# Designing a minibinder for a DUF86 domain-containing protein

The site on this bacterial DUF86 domain-containing protein posed a problem of mixed chemistry. Its helices and loops placed aliphatic side chains among hydroxyl, amide and charged groups. Covering nonpolar surface generally favors association, but burying a polar group costs it its water, and a binder here faced both at once.

Target sequence: MSPHDRIRLQHMADAIDAALRFVRGRAPADLETDEMLLFALVRAIEVVGEAASKVTMEGRAAANLPWAAVVGMRNRLVHAYFDINRDILWTTVTESLPQLRRIIGATLASTEDGS

Starting 94-residue minibinder: SEEEEAEEAEAALFAALMTVHILMLILFPNVDPKDPDSFKKLVKEIADGIEGNEEYKEVVKEVGEEQLKKDPGDYSAFLKAIEKRMKEAHAASQ

All structures and effects on binding described here came from computational prediction, not from experiment. Each variant was compared with the parent sequence, meaning the best design at that point. Substitutions always refer to the binder, which initially met the target mostly through helix 1 and partly through helix 4.

## 1. Leu25Lys/Leu27Phe

Leu25Lys/Leu27Phe was predicted to make a far looser binder than the parent sequence. Binder Leu25 in helix 1 had nestled among target Leu77, Ile84, Ile88 and Leu89, while Leu27 only grazed target Arg76. The variant could not be placed reliably. Burying a lysine charge in that aliphatic cluster was the likelier problem, though the substitutions were not separated.

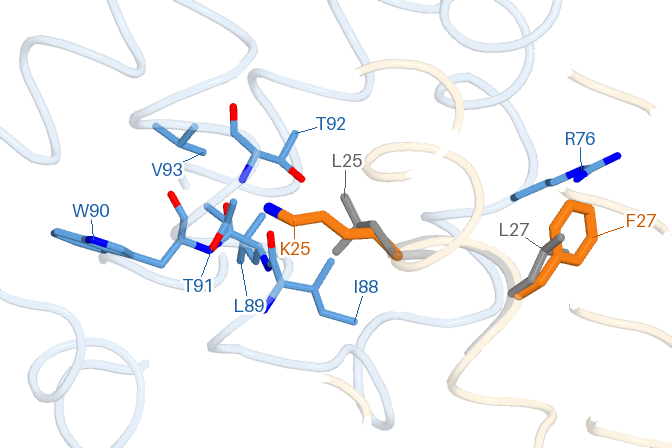
Leu25Lys/Leu27Phe overlaid on the parent pose near target Arg76, Ile88 and Leu89, with old side chains gray, new ones orange and target residues blue. Each close-up shows one of several predicted models, with close polar atoms joined by dashes; the text counts only contacts that most of the models share.

## 2. Met18Arg

The prediction classed Met18Arg as strongly affinity-reducing. The helix 1 methionine had lain against target Pro66, Ser96 and Leu100, and with arginine no dependable binding mode emerged. Both side chains are long and flexible, so this largely nonpolar patch probably could not accommodate the bulky, charged guanidinium group.

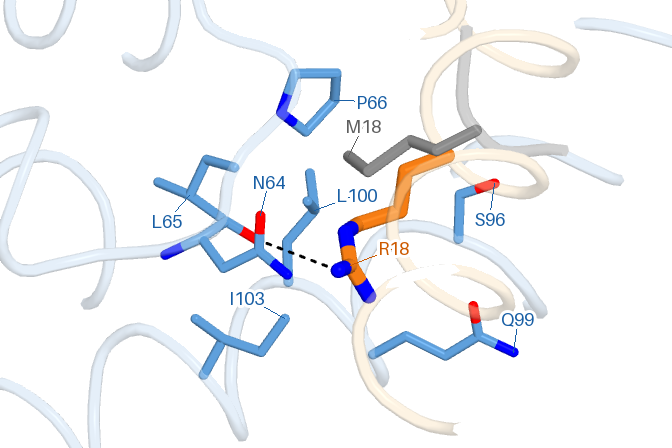
Met18Arg beside target Pro66, Ser96 and Leu100.

## 3. Met24Ile/Leu27Asp

With Met24Ile/Leu27Asp, the modelled interaction lost strength against the parent sequence. Binder Met24 had covered target Ile88, and binder Leu27 sat at the interface rim. Aspartate might in principle have paired with target Arg76, but the pose was too uncertain to tell. Both new residues favor helices less than those they replaced, which may have unsettled helix 1.

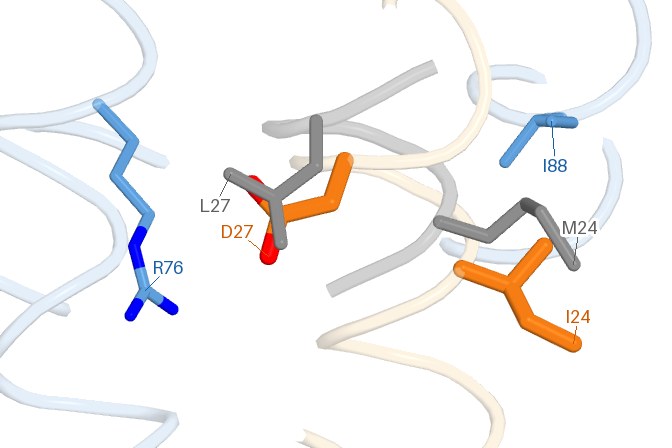
Met24Ile/Leu27Asp with target Arg76 and Ile88.

## 4. Leu79Arg

Leu79Arg gave what was expected to be a far tighter binder, and it was carried forward. The helix 4 leucine had made no consistent target contact, whereas arginine formed a salt bridge with target Asp87 and lay against Ile88 and Thr91. Its reach and charge apparently suited an acid bordered by packing surface. Helix 1 also gained contacts, with binder Met18, Leu23 and Leu25 meeting target Gln99, Ala69 and Ile45, respectively.

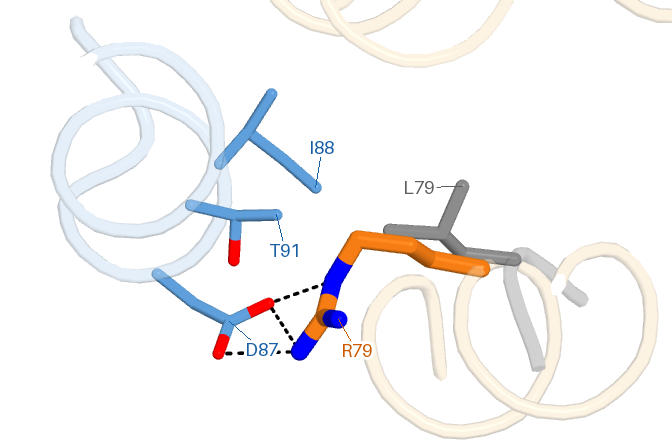
Leu79Arg near target Asp87, Ile88 and Thr91.

## 5. Ala15Ser/Arg79Lys

Ala15Ser/Arg79Lys was computed to be strongly affinity-reducing. Binder position 15 skimmed target Pro66 both before and after. Lysine kept the positive charge at 79, yet lost the salt bridge to target Asp87 and only brushed Ile88 and Thr91. This suggested that charge alone could not replace arginine's geometry, although the serine may have contributed.

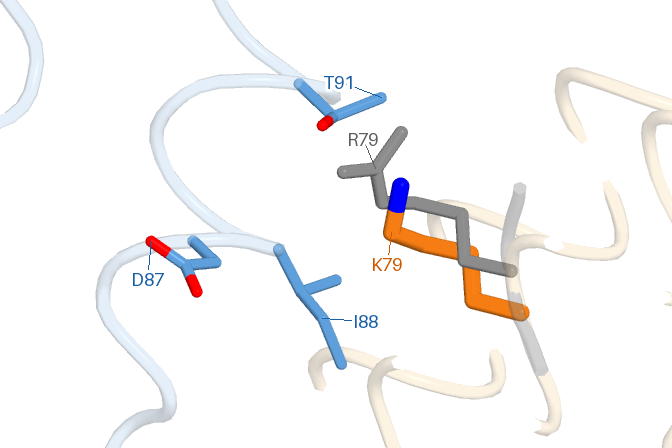
Arg79Lys near target Asp87, Ile88 and Thr91.

## 6. Ile22Trp/Leu27Glu

The predicted interaction of Ile22Trp/Leu27Glu was much weaker than that of the parent sequence. Binder Ile22 had contacted target Ala69, Val70 and Met73; tryptophan exchanged Val70 for target Ile45, which binder Leu25 no longer reached. Position 27 had no lasting contact in either form. The large indole may have nudged helix 1 out of place, but a cost from glutamate could not be excluded.

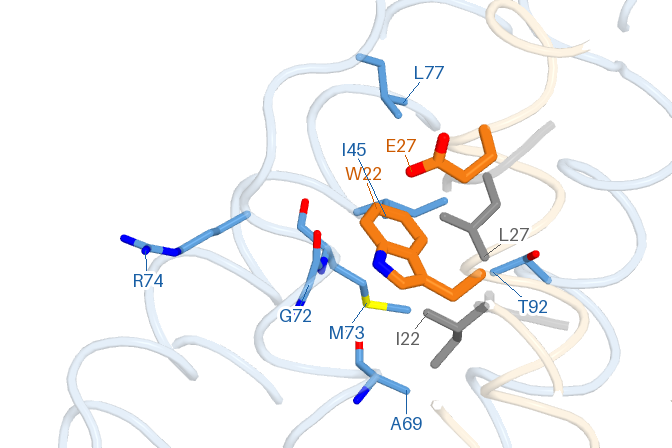
Ile22Trp/Leu27Glu with target Ile45, Ala69 and Met73.

## 7. Thr19Ile/His21Met

Thr19Ile/His21Met was predicted to loosen binding greatly. Binder His21 had hydrogen-bonded to target Ser96 and rested on Thr91, while binder Thr19 scarcely reached target Pro66. No trustworthy pose was obtained. Methionine is a poor substitute for imidazole as a hydrogen-bond partner, which offered a plausible but unisolated cause.

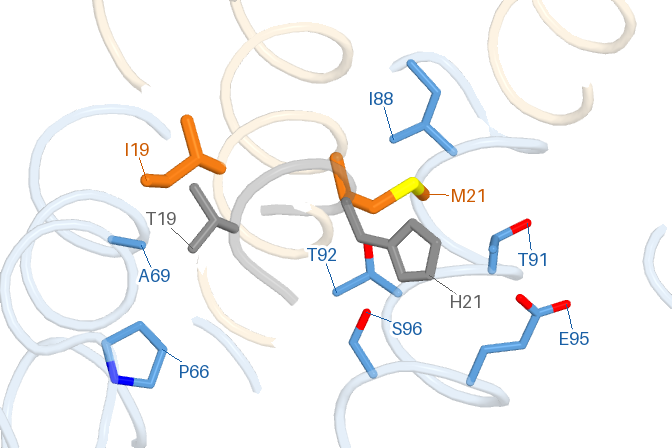
Thr19Ile/His21Met beside target Pro66, Thr91 and Ser96.

## 8. Phe28Val/Pro72Ile

Modelling classed Phe28Val/Pro72Ile as sharply affinity-reducing. Binder Phe28, late in helix 1, had leaned on target Asp83 and Asn85, and Pro72 lay in a binder loop without a stable target contact. The variant's placement was uncertain, so contacts could not assign the cause. Proline restricts the backbone, and removing it can matter even away from an interface.

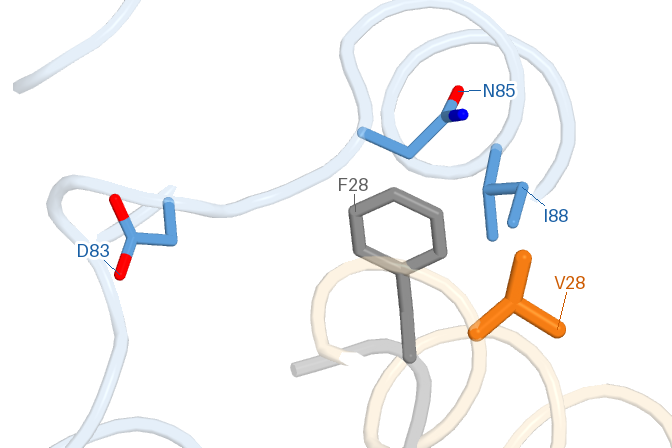
Phe28Val near target Asp83, Asn85 and Ile88.

## 9. His21Leu/Asn30Trp

With His21Leu/Asn30Trp, the computed interaction lost much of its strength. Leucine gave up the hydrogen bond to target Ser96 and the packing on Thr91, leaving only glancing contacts. Tryptophan reached target His79 from a previously unengaged position, but binder Met18, Leu23 and Leu25 each lost a partner. The added contact apparently could not offset poorer seating of helix 1.

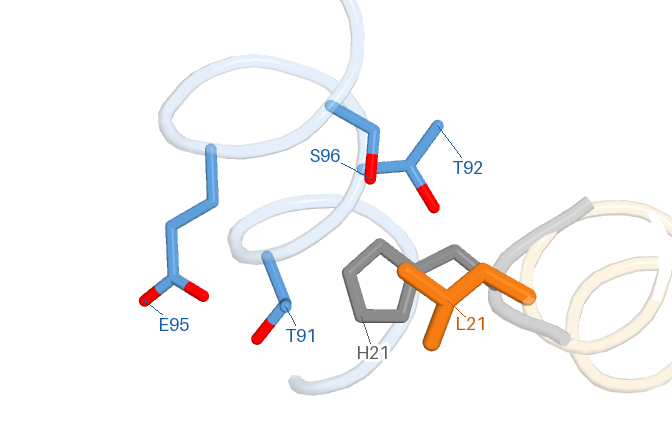
His21Leu with target Thr91, Thr92, Glu95 and Ser96.

## 10. Phe14Thr/Ile22Phe

Phe14Thr/Ile22Phe made a tighter binder in the prediction, and both substitutions entered the parent sequence. Threonine preserved the contact with target Gln99. Phenylalanine retained target Ala69, Val70 and Met73 while adding Pro66, Thr92 and Ser96, and binder Phe28 picked up target Ile84. The phenyl ring probably filled the space between target helices better than isoleucine, although neither substitution was tested alone.

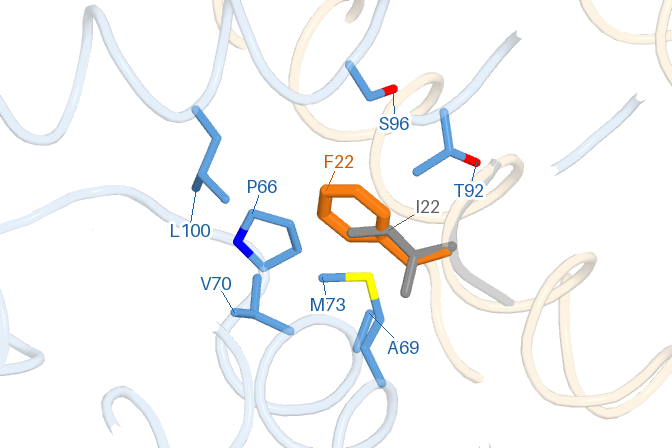
Ile22Phe among target Pro66, Ala69, Val70, Met73, Thr92 and Ser96.

## 11. Thr14Ile/Arg79Lys

Thr14Ile/Arg79Lys was predicted to be strongly affinity-reducing. In the parent sequence, Thr14 met target Gln99 and Arg79 paired with target Asp87; the variant had no reliable pose to compare. Lysine at 79 had now accompanied a large loss alongside two different substitutions, strengthening the inference that the guanidinium group mattered.

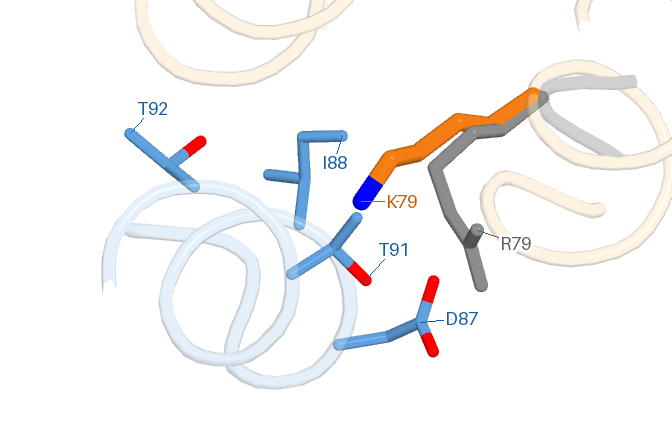
Arg79Lys overlaid on the parent pose beside target Asp87, Ile88 and Thr91.

## 12. Phe28Val/Ser76Thr

The modelled interaction of Phe28Val/Ser76Thr gained strength over the parent sequence, and both substitutions were kept. Position 28 traded target Asp83, Ile84 and Asn85 for Ile88, a natural partner for valine. On helix 4, where serine had hardly touched target Asp87, threonine packed against it and formed a hydrogen bond. Binder His21 also gained target Thr92. Credit could not be divided, but the result cast suspicion on Pro72Ile in variant 8, albeit in a different background.

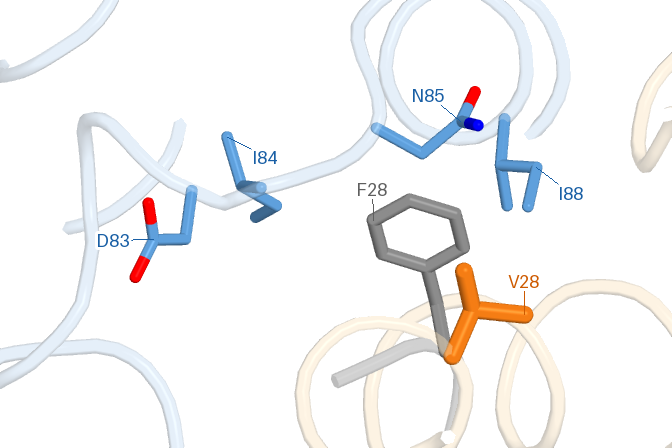
Phe28Val with target Asp83, Ile84, Asn85 and Ile88.

## 13. Arg79His

Arg79His was expected to make a looser binder. The salt bridge to target Asp87 and contact with Thr91 gave way to a faint touch on Glu95, and binder Thr76 stopped packing against target Asp87. Shorter and mostly neutral, histidine presumably lacked both the reach and the charge to engage that acid.

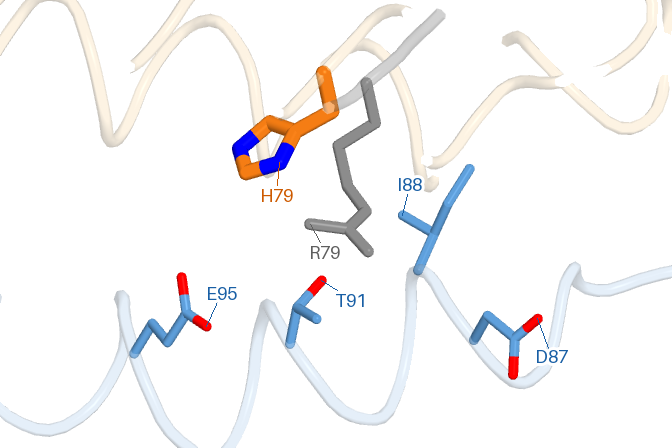
Arg79His near target Asp87, Thr91 and Glu95.

## 14. Met18Ile/His21Arg

The computation classed Met18Ile/His21Arg as affinity-reducing. Isoleucine held target Pro66, Ser96 and Leu100 but lost Gln99. Arginine kept the hydrogen bond to target Ser96 and added a salt bridge to Glu95, while losing Thr92. Binder Leu23 and Leu25 also parted from target Ala69 and Ile45, respectively, so lost packing may have outweighed the ion pair and other new contacts.

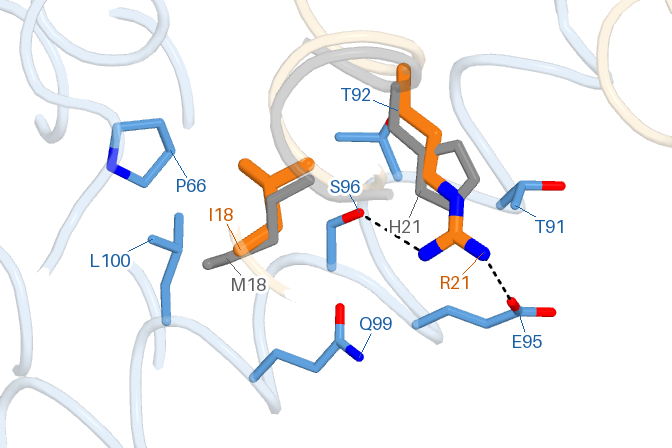
Met18Ile/His21Arg with target Pro66, Glu95, Ser96 and Gln99.

## 15. Pro29Asn/Glu83Asn

With Pro29Asn/Glu83Asn, the predicted interaction weakened greatly. Binder Asn29 hydrogen-bonded to the backbone of target Asp83, which proline had only skimmed, and binder Asn83 removed a like-charge approach to target Glu95. These seemingly favorable local changes did not explain the result. Elsewhere, binder His21 lost target Thr91 and Thr92, possibly reflecting a shift of helix 1.

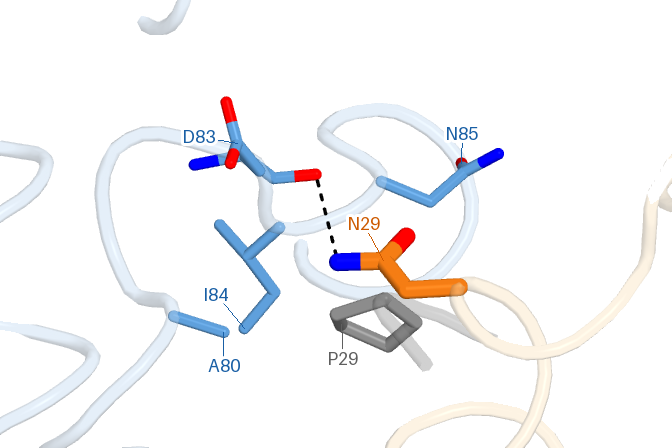
Pro29Asn beside target Asp83, Ile84 and Asn85.

## 16. Thr19Trp/Val28Tyr

Thr19Trp/Val28Tyr was modelled as a far looser binder. Tryptophan spread over target Pro66, Ala68 and Ala69, where threonine had made little contact, and tyrosine stayed on target Ile88. Despite some gains elsewhere, binder Thr14, Met18 and Met24 lost target Gln99, Ser96 and Ile88, respectively. The added bulk may have displaced existing packing.

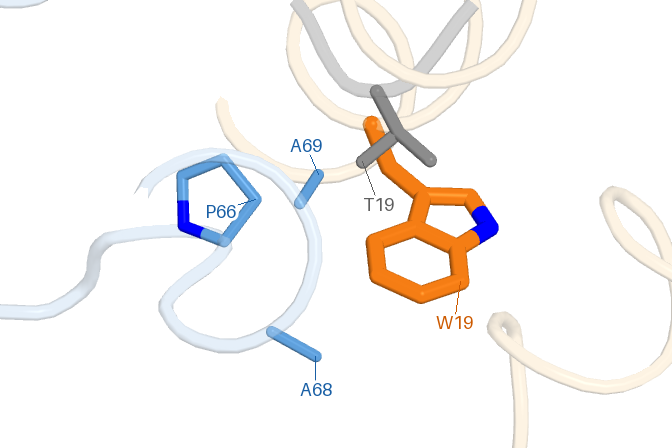
Thr19Trp near target Pro66, Ala68 and Ala69.

## 17. Ala15Thr/Leu17Ala

Ala15Thr/Leu17Ala was affinity-reducing in the prediction. Threonine sat more firmly on target Pro66, while position 17 lost its slight contact with target Ser96. Binder Phe22 gained neighbors, but binder Thr76 lost its hydrogen bond and packing with target Asp87. Changes in helix 1 thus seemed able to disturb contacts made by helix 4.

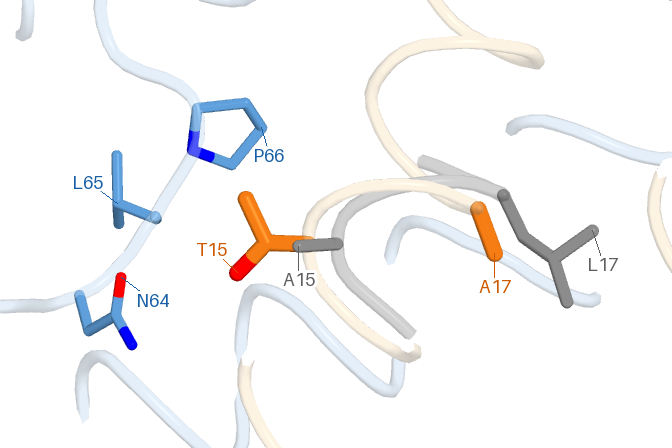
Ala15Thr/Leu17Ala with target Asn64, Leu65 and Pro66.

## 18. Met18Ser/Arg79His

The computed interaction of Met18Ser/Arg79His fell far below that of the parent sequence in strength. Serine scarcely reached target Pro66, Ser96 and Leu100, which methionine had covered. Histidine contacted target Thr91 but made no salt bridge to Asp87. The loss exceeded that of Arg79His alone, suggesting an additional cost for leaving the nonpolar patch underfilled.

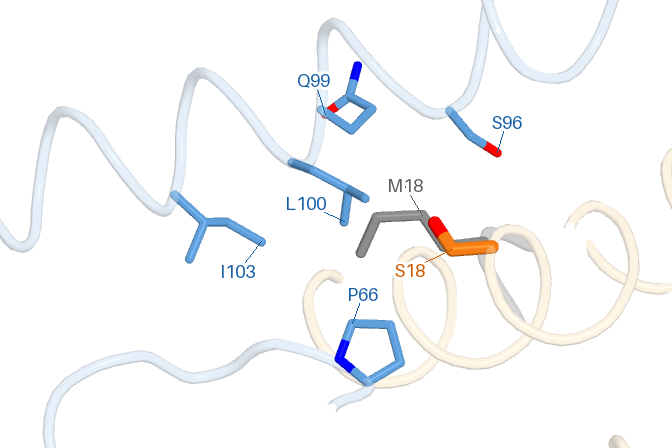
Met18Ser beside target Pro66, Ser96, Gln99 and Leu100.

## 19. Phe22Val/Leu25Ile

Phe22Val/Leu25Ile was predicted to bind far more loosely. Binder Phe22 had spanned from target Ala69 and Met73 to Thr92 and Ser96, and binder Leu25 had filled the aliphatic cluster around target Ile88. No credible pose remained. Both replacements were hydrophobic, so the likely problems were shorter reach and beta-branching within helix 1.

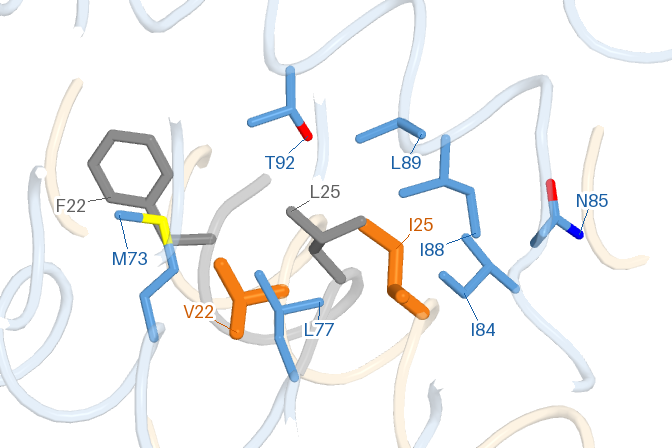
Phe22Val/Leu25Ile among target Met73, Leu77, Ile84, Ile88 and Leu89.

## The resulting design

Variant 12 was the best overall, with much stronger predicted binding than the start and a confidently modelled interface. It carried Phe14Thr/Ile22Phe/Phe28Val/Ser76Thr/Leu79Arg.

Final sequence: SEEEEAEEAEAALTAALMTVHFLMLILVPNVDPKDPDSFKKLVKEIADGIEGNEEYKEVVKEVGEEQLKKDPGDYTAFRKAIEKRMKEAHAASQ

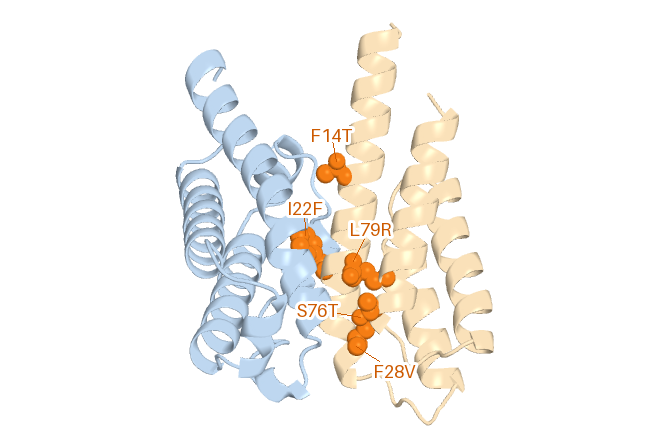
The whole final complex, with the target pale blue, the binder pale orange and side chains that differ from the start as orange spheres.

## What this target wants from a binder

The predictions favored a well-fitted nonpolar face on binder helix 1: methionine at 18 over target Pro66 and Leu100, phenylalanine at 22 between target Met73 and Thr92, and leucine at 25 in the aliphatic cluster. Binder Met24 and Val28 added cover for target Ile88.

They also favored specific polar partners: histidine at binder position 21 for target Ser96, and arginine at 79, accompanied by threonine at 76, for target Asp87. The evidence was cleanest for binder Met18 and Arg79, where single substitutions isolated the effect.

The predictions disfavored charge at 18 or 25, small residues at 18 or 22, nonpolar residues at 21, lysine or histidine at 79, and tryptophan at 19 or 22, though most of these came from paired substitutions. New contacts seldom improved predicted binding when established ones were lost elsewhere.